Interviewer: The target is a RelE/ParE family toxin from Marinobacter: MKHREVRLTDGALQDINNAVNFYDQIEYGLGRYFFDSIITDMEALEFFGGLHQQRFGHYASPAKRFPFIIYYKIGETFVDVRAVLDTRENPVNTDKRLER

The starting binder is a nanobody, numbered sequentially along its chain: QVQLVESGGGSVQAGGSLRLSCAASGSIGLILENGWYRQAPGKQRELVAAITSSGGTKYADFVKGRFTISRDNAKNTVYLQMNSLKPEDTAVYYCKATMWSSSGGLRLYDYWGQGTQVTVSS

The two are predicted to dock like this:
């Protein structure tokens, strides 16, 4: 399998930051647990990018431990993560975030 | 680069109060957590208090309500209000910041201050 570097858009980074803050408000340290988990999920994309179903014109990788989906595009040498959104997100909002 | 600078340490009699400050400067990333740690001679460095960027706090058991951690996000400054000080609180106090960056992917970075001495006399 090709190894691809994972890159995040500013929007995707904001999504992760918002989720970390959300989980930290629920329980101290849960934001860090979310962060570590999502990093592991993204590391898998370096080797398994392109093996997920597509939604909203993007590949959609479900997070393993949290109700989130990693939306990404794939190139020859990189995986471009465009959003990291709660699976219960309103589909209209998801569509707008991933709009071409 | 990020620099953390502690201030507010000093000598105080038992029962007194001190307020420690930790100002961050430089290329400050996204804050995951700020913390205050302490180390007395011959002992391991131990957590005193921590605060997340969302304002959640955690305290070591020995604090027992005597210390309060807070953060001023506009100034990138973390405070430790220390009340009802005891001789066993004597130590060097270090601030820590854990940050993550938007450039080149997700990475965590830990930064430490140089420490400030707190001495509590009987």
């Amino acid at each position: 399998m090709k190894h691809r570097e994972v890159r995040l858009t500013d929007g995707a980074l904001q999504d992760i930051n918002n989720a970390v803050n959300f989980y930290d408000q629920i329980e101290y340290g849960l934001g860090r647990y979310f962060f570590d988990s999502i990093i592991t999920d993204m590391e898998a994309l370096e080797f398994f990018g392109g093996l997920h179903q597509q939604r909203f014109g993007h590949y959609a990788s479900p997070a393993k431990r949290f109700p989130f989906i990693i939306y990404y595009k794939i190139g020859e040498t990189f995986v471009d993560v465009r959003a990291v959104l709660d699976t219960r997100e309103n589909p209209v909002n998801t569509d707008k975030r991933l709009e071409r | 680069q990020v620099q953390l600078v502690e201030s507010g340490g000093g000598s105080v009699q038992a029962g007194g109060s001190l307020r420690l400050s930790c100002a961050a400067s430089g290329s400050i990333g996204l804050i995951l957590e700020n913390g205050w740690y302490r180390q007395a001679p011959g002992k391991q460095r131990e957590l005193v208090a921590a605060i997340t960027s969302s304002g959640g706090t955690k305290y070591a058991d020995f604090v027992k309500g005597r210390f309060t951690i807070s953060r001023d996000n506009a100034k990138n400054t973390v405070y430790l209000q220390m009340n009802s000080l005891k001789p066993e609180d004597t130590a060097v106090y270090y601030c820590k910041a854990t940050m993550w960056s938007s450039s080149g992917g997700l990475r965590l970075y830990d930064y430490w201050g140089q420490g400030t001495q707190v001495t509590v006399s009987s």

How does it sit?

Designer: Mostly against helices. In CDR1, Leu30 and Leu32 meet target Asn17 and Arg32, and Glu33 hydrogen-bonds to target Tyr28. CDR2 covers target Asn21, Asp24, Gln25 and Tyr28, while CDR3 lays Trp100, Leu106 and Leu108 on a hydrophobic patch around target Phe35. All structures and outcomes here are computed predictions, not measurements.

Interviewer: Binder Ser54 touches target Asn21 and Gln25. What's the likely effect of serine 54 to arginine?

Designer: Likely a loss in binding. Arginine touches the same residues, so the contacts don't explain it.

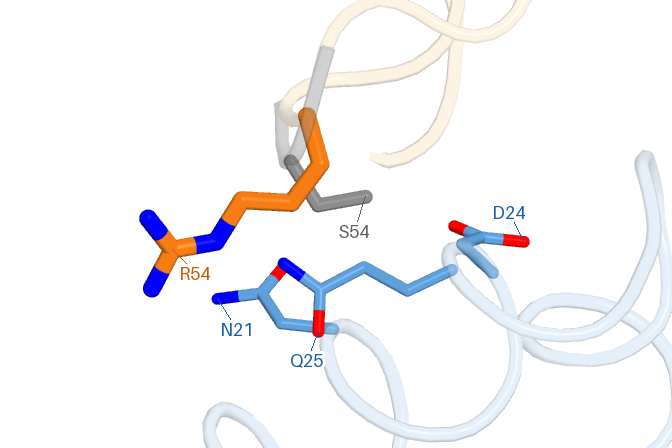
Serine 54 to arginine beside target Asn21, Asp24 and Gln25, with the old side chain gray, the new orange and the target blue. In every panel, a dashed line is a polar contact in that particular model; the text counts only contacts that most of the models share.

Interviewer: Binder Glu33 bonds to target Tyr28, and Thr52 rests against that ring and target Asp24. Is binding worse or better with glutamate 33 to serine plus threonine 52 to glutamate?

Designer: Predicted to be far worse, with no reliable pose. Losing the hydrogen bond or putting negative charge near Asp24 could be responsible.

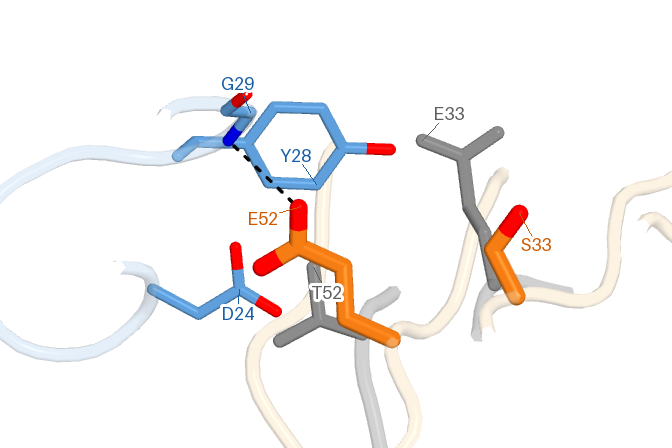
Glutamate 33 to serine and threonine 52 to glutamate, near target Asp24 and Tyr28.

Interviewer: Binder Ser53 hydrogen-bonds to target Asn21; Thr57 grazes target Tyr28, and Lys58 lies against it. Does combining serine 53 to asparagine, threonine 57 to tryptophan and lysine 58 to alanine tighten binding?

Designer: No, modelled binding is much looser. No dependable pose emerges, and the three effects can't be separated.

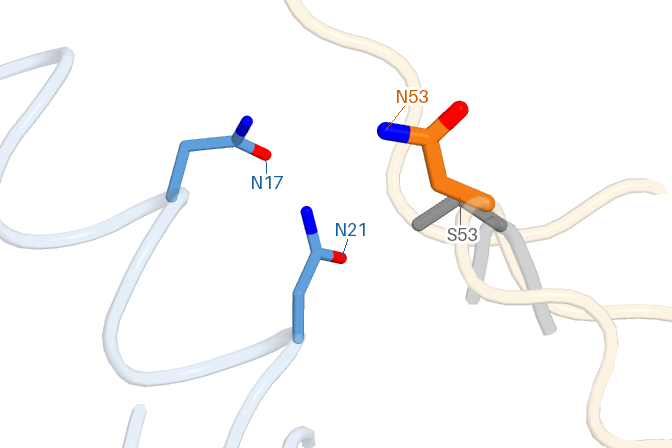
Serine 53 to asparagine, near target Asn17 and Asn21.

Interviewer: Binder Thr52 meets target Asp24 and Tyr28, while Gly56 and Ser102 only brush target Tyr28 and Leu13. What happens with threonine 52 to valine, glycine 56 to asparagine and serine 102 to arginine?

Designer: Binding probably improves, and this mutant becomes the current lead. Val52 keeps both contacts, Asn56 hydrogen-bonds to the target's Asp24 backbone, and Arg102 forms a salt bridge with target Asp10. Any of them might contribute.

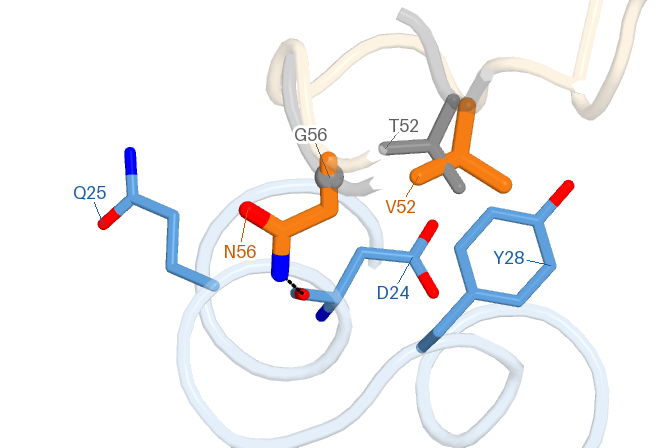
Threonine 52 to valine and glycine 56 to asparagine, near target Asp24, Gln25 and Tyr28.

Interviewer: Binder Leu32 now touches target Arg32 and Phe35, and Ser54 touches target Asn21, Asp24 and Gln25. Is leucine 32 to glutamate with serine 54 to alanine expected to increase affinity?

Designer: No, a large decrease is expected. The glutamate pairs with target Arg32 but leaves Phe35 and approaches Asp24, where repulsion may outweigh the gain. The alanine keeps only Asn21.

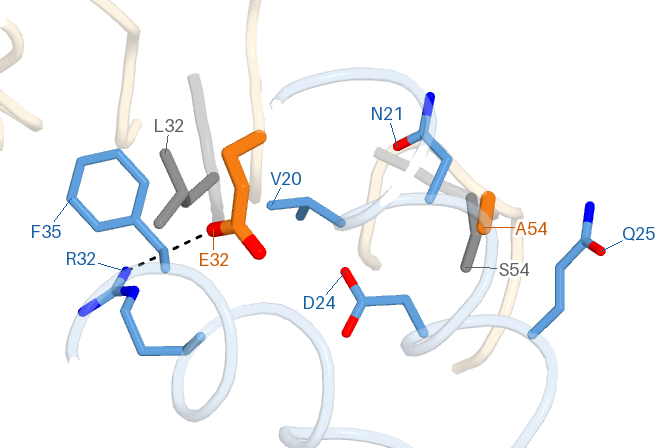
Leucine 32 to glutamate and serine 54 to alanine, near target Asn21, Asp24, Arg32 and Phe35.

Interviewer: The lead's Val52 and Asn56 engage target Asp24, and its Arg102 target Asp10. What's the likely effect of valine 52 to threonine, asparagine 56 to arginine and arginine 102 to serine?

Designer: Likely a loss. Threonine sits as valine does, Arg56 bonds to the target's Gln25 backbone instead, and the salt bridge goes. This mutant doesn't isolate the cause.

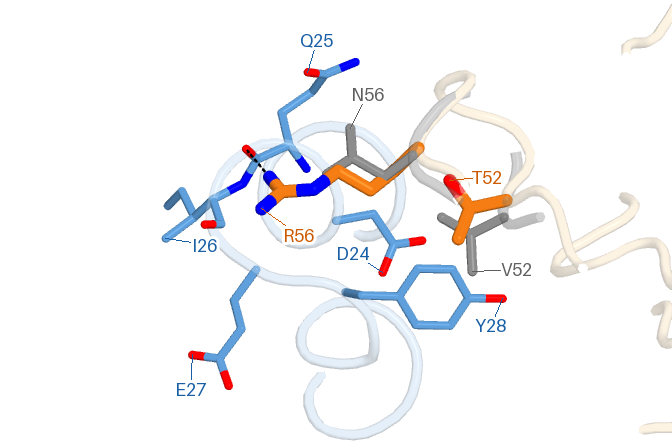
Valine 52 to threonine and asparagine 56 to arginine, near target Asp24, Gln25 and Tyr28.

Interviewer: Binder Ile51 skims target Tyr28, while Val52 and Ser54 both contact target Asp24. Is binding worse or better with isoleucine 51 to valine, valine 52 to leucine and serine 54 to leucine?

Designer: Far worse, by prediction. Leu52 trades Tyr28 for target Asn21, and binder Asn56 loses its hydrogen bond. The bulkier leucines may displace the loop, although Leu54's backbone bonds to Asn21.

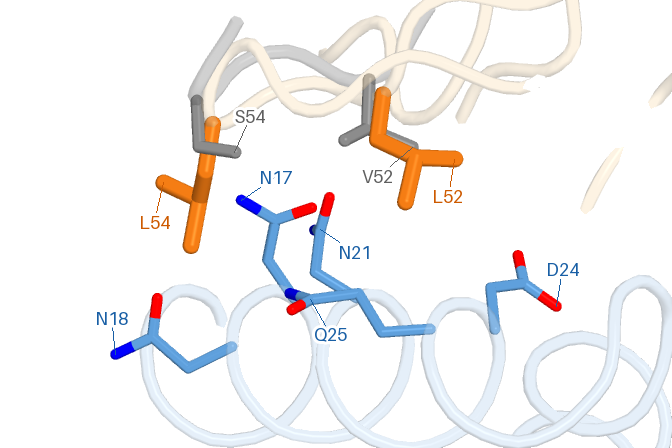
Valine 52 to leucine and serine 54 to leucine near target Asn21 and Asp24, with the old binder overlaid on the new pose.

Interviewer: Binder Arg102 pairs with target Asp10. Does the arginine 102 to threonine mutant bind more tightly than the current lead?

Designer: No, about as tightly in the model, so arginine stays. Threonine touches target Leu13 instead, suggesting the salt bridge is dispensable.

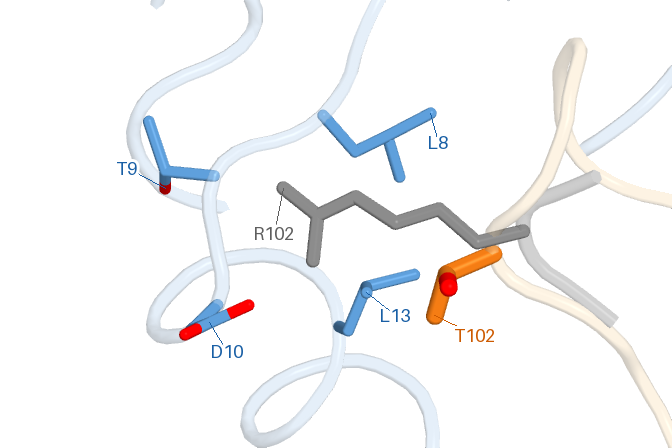
Arginine 102 to threonine, near target Asp10 and Leu13.

Interviewer: Binder Leu32 and Leu108 both lie against target Arg32 and Phe35. What happens with leucine 32 to proline and leucine 108 to isoleucine?

Designer: Binding probably deteriorates sharply. Isoleucine keeps both partners, but proline merely grazes target Val20. Lost packing there is a plausible cause, though untested alone.

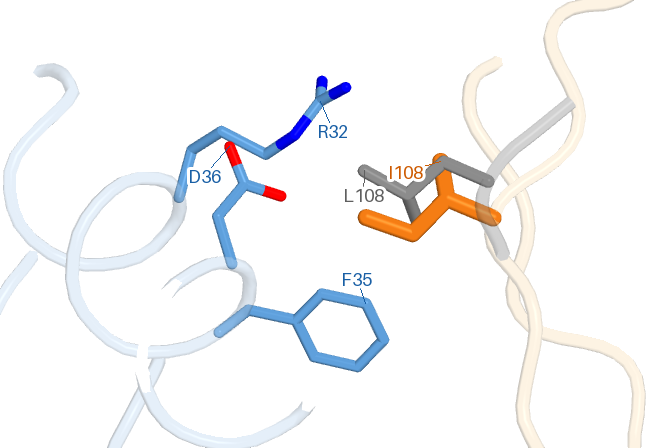
Leucine 108 to isoleucine, near target Arg32 and Phe35.

Interviewer: Binder Glu33 bonds to target Tyr28, and Ser54 sits against target Asp24. Should glutamate 33 to tryptophan with serine 54 to glutamate increase affinity?

Designer: No, a large decrease is expected, and the pose is uncertain. Tryptophan may crowd Tyr28, or the new carboxylate may repel Asp24.

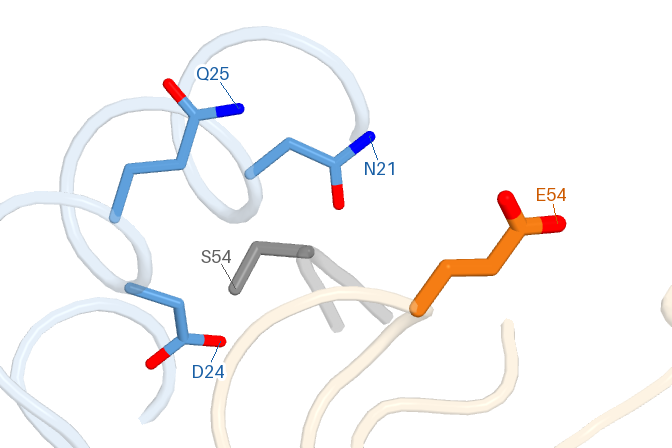
Serine 54 to glutamate, overlaid on the earlier pose near target Asn21, Asp24 and Gln25.

Interviewer: Returning to the leucines on target Arg32 and Phe35, what's the likely effect of leucine 32 to proline with leucine 108 to valine?

Designer: Likely a heavy loss, without a trustworthy pose. Both replacements are shorter and may leave Phe35 poorly covered.

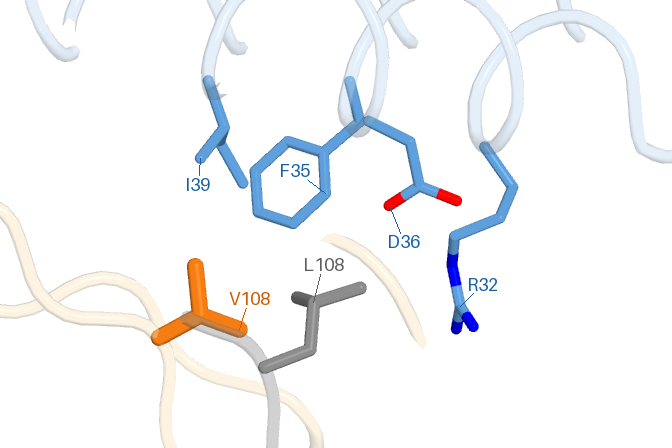
Leucine 108 to valine, near target Arg32, Phe35 and Ile39.

Interviewer: Binder Leu32 covers target Phe35, and Asn56 bonds to the target's Asp24 backbone. Is binding worse or better with leucine 32 to alanine and asparagine 56 to aspartate?

Designer: Predicted to be far worse, with no clear placement. Alanine offers less hydrophobic surface, and aspartate's side chain cannot donate a hydrogen bond; either could matter.

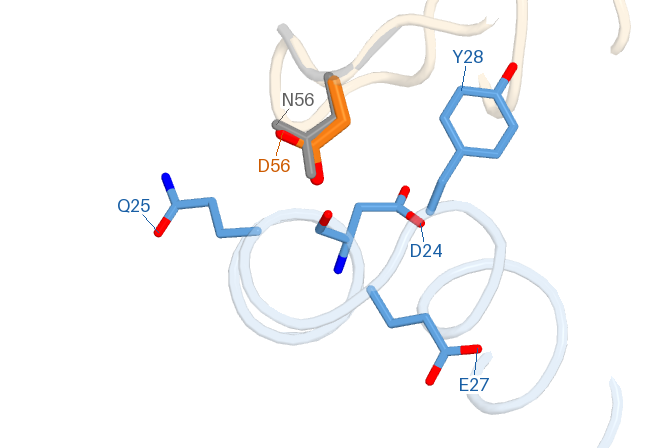
Asparagine 56 to aspartate, overlaid on the earlier pose near target Asp24 and Glu27.

Interviewer: Binder Ala50 scarcely reaches target Tyr28. Does the alanine 50 to valine mutant bind more tightly?

Designer: No, much less tightly in the model. Valine presses on Tyr28, while binder Ser54 loses target Gln25. Extra bulk beside the ring may disturb how CDR2 sits.

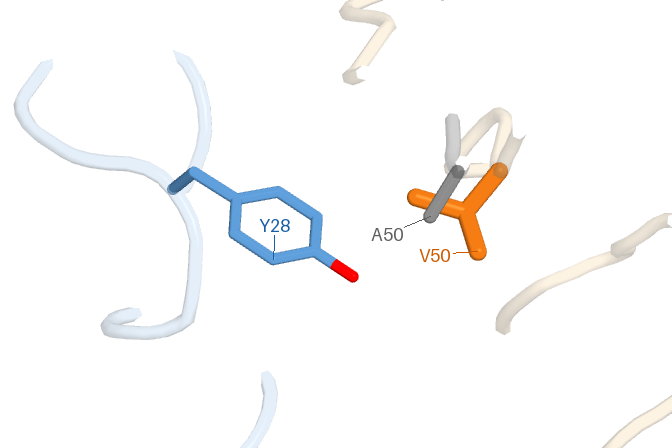
Alanine 50 to valine, beside target Tyr28.

Interviewer: What happens with arginine 102 to aspartate, at the position paired with target Asp10?

Designer: Binding probably stays level, and the lead is unchanged. Aspartate makes no lasting contact. Since even charge reversal is tolerated, the salt bridge seems to add little.

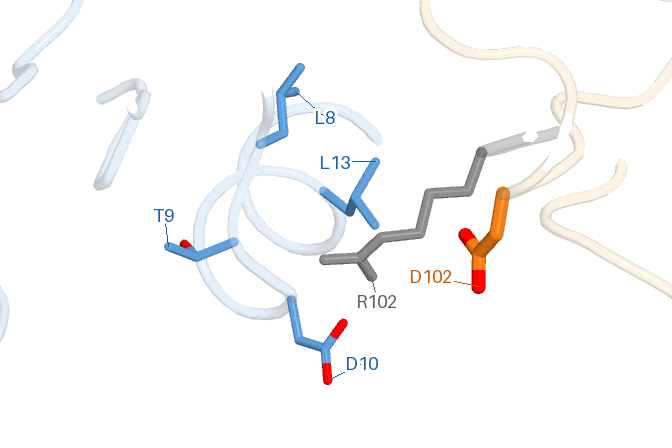
Arginine 102 to aspartate, near target Asp10 and Leu13.

Interviewer: Binder Val52 rests on target Asp24 and Tyr28. Is valine 52 to proline expected to increase affinity?

Designer: No, a large decrease is expected. Proline keeps Tyr28 but loses Asp24, and its ring may strain the binder's backbone.

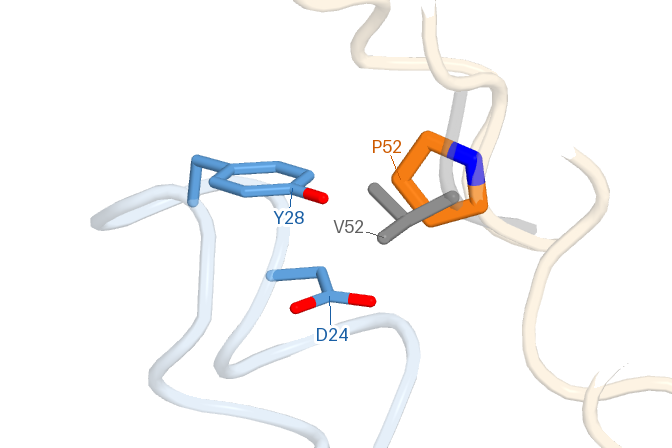
Valine 52 to proline, near target Asp24 and Tyr28.

Interviewer: Binder Trp100 spans target Leu8, Leu13 and Phe35. What's the likely effect of tryptophan 100 to leucine?

Designer: Likely a gain, making this the current lead. Leucine keeps only Phe35, while binder Leu106 picks up Leu8. A smaller side chain may let CDR3 settle more snugly.

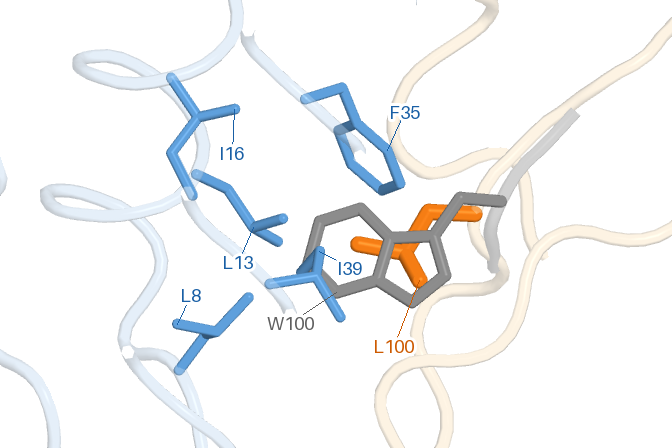
Tryptophan 100 to leucine, near target Leu8, Leu13 and Phe35.

Interviewer: Binder Leu30 touches target Asn17 and Phe35, and Thr57 brushes target Tyr28. Is binding worse or better with leucine 30 to isoleucine and threonine 57 to alanine?

Designer: Predicted to be better, so both mutations stay. Ile30 meets target Leu13, Ile16 and Asn17, while Ala57 remains peripheral. Isoleucine may fit that helix better, but the credit can't be divided.

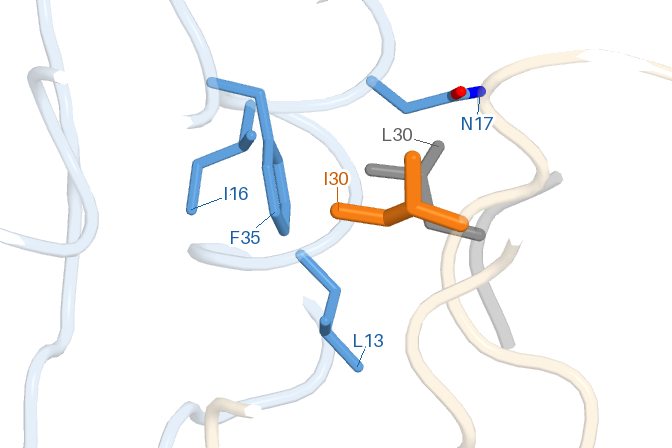
Leucine 30 to isoleucine, near target Leu13, Ile16, Asn17 and Phe35.

Interviewer: Which design comes out best?

Designer: The one carrying Ile30, Val52, Asn56, Ala57, Leu100 and Arg102, predicted to bind far better than the start, with a confidently modelled interface: QVQLVESGGGSVQAGGSLRLSCAASGSIGIILENGWYRQAPGKQRELVAAIVSSGNAKYADFVKGRFTISRDNAKNTVYLQMNSLKPEDTAVYYCKATMLSRSGGLRLYDYWGQGTQVTVSS

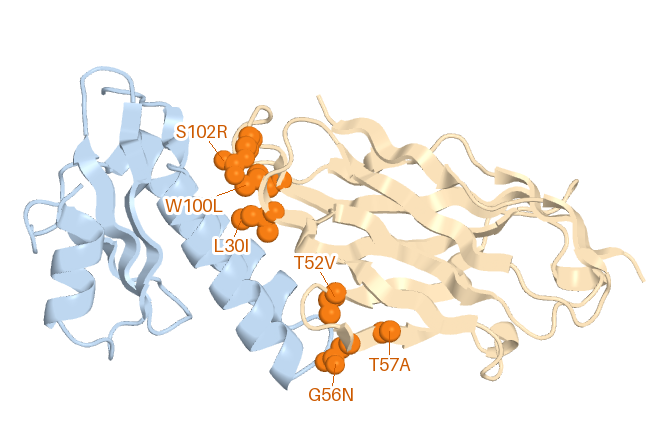
The final complex, with the target pale blue, the binder pale orange and the changed side chains as orange spheres.

Interviewer: What does this target want from a binder?

Designer: The predictions favor medium-sized aliphatic side chains across its hydrophobic face: binder Ile30 on target Leu13 and Ile16, leucines at binder 32, 100 and 108 around target Phe35, and binder Leu106 by target Leu8 and Ile39. Around target Asn21, Asp24 and Tyr28, they favor compact binder residues, Ala50 and Val52, with hydrogen bonds from binder Glu33, Ser53, Ser54 and Asn56. Binder position 102 tolerates either charge.

They disfavor valine at binder 50, proline at 52 and arginine at 54. Replacing binder Leu32 or Glu33, or adding acidic residues near target Asp24, also looks costly, though that evidence comes only from combined mutations.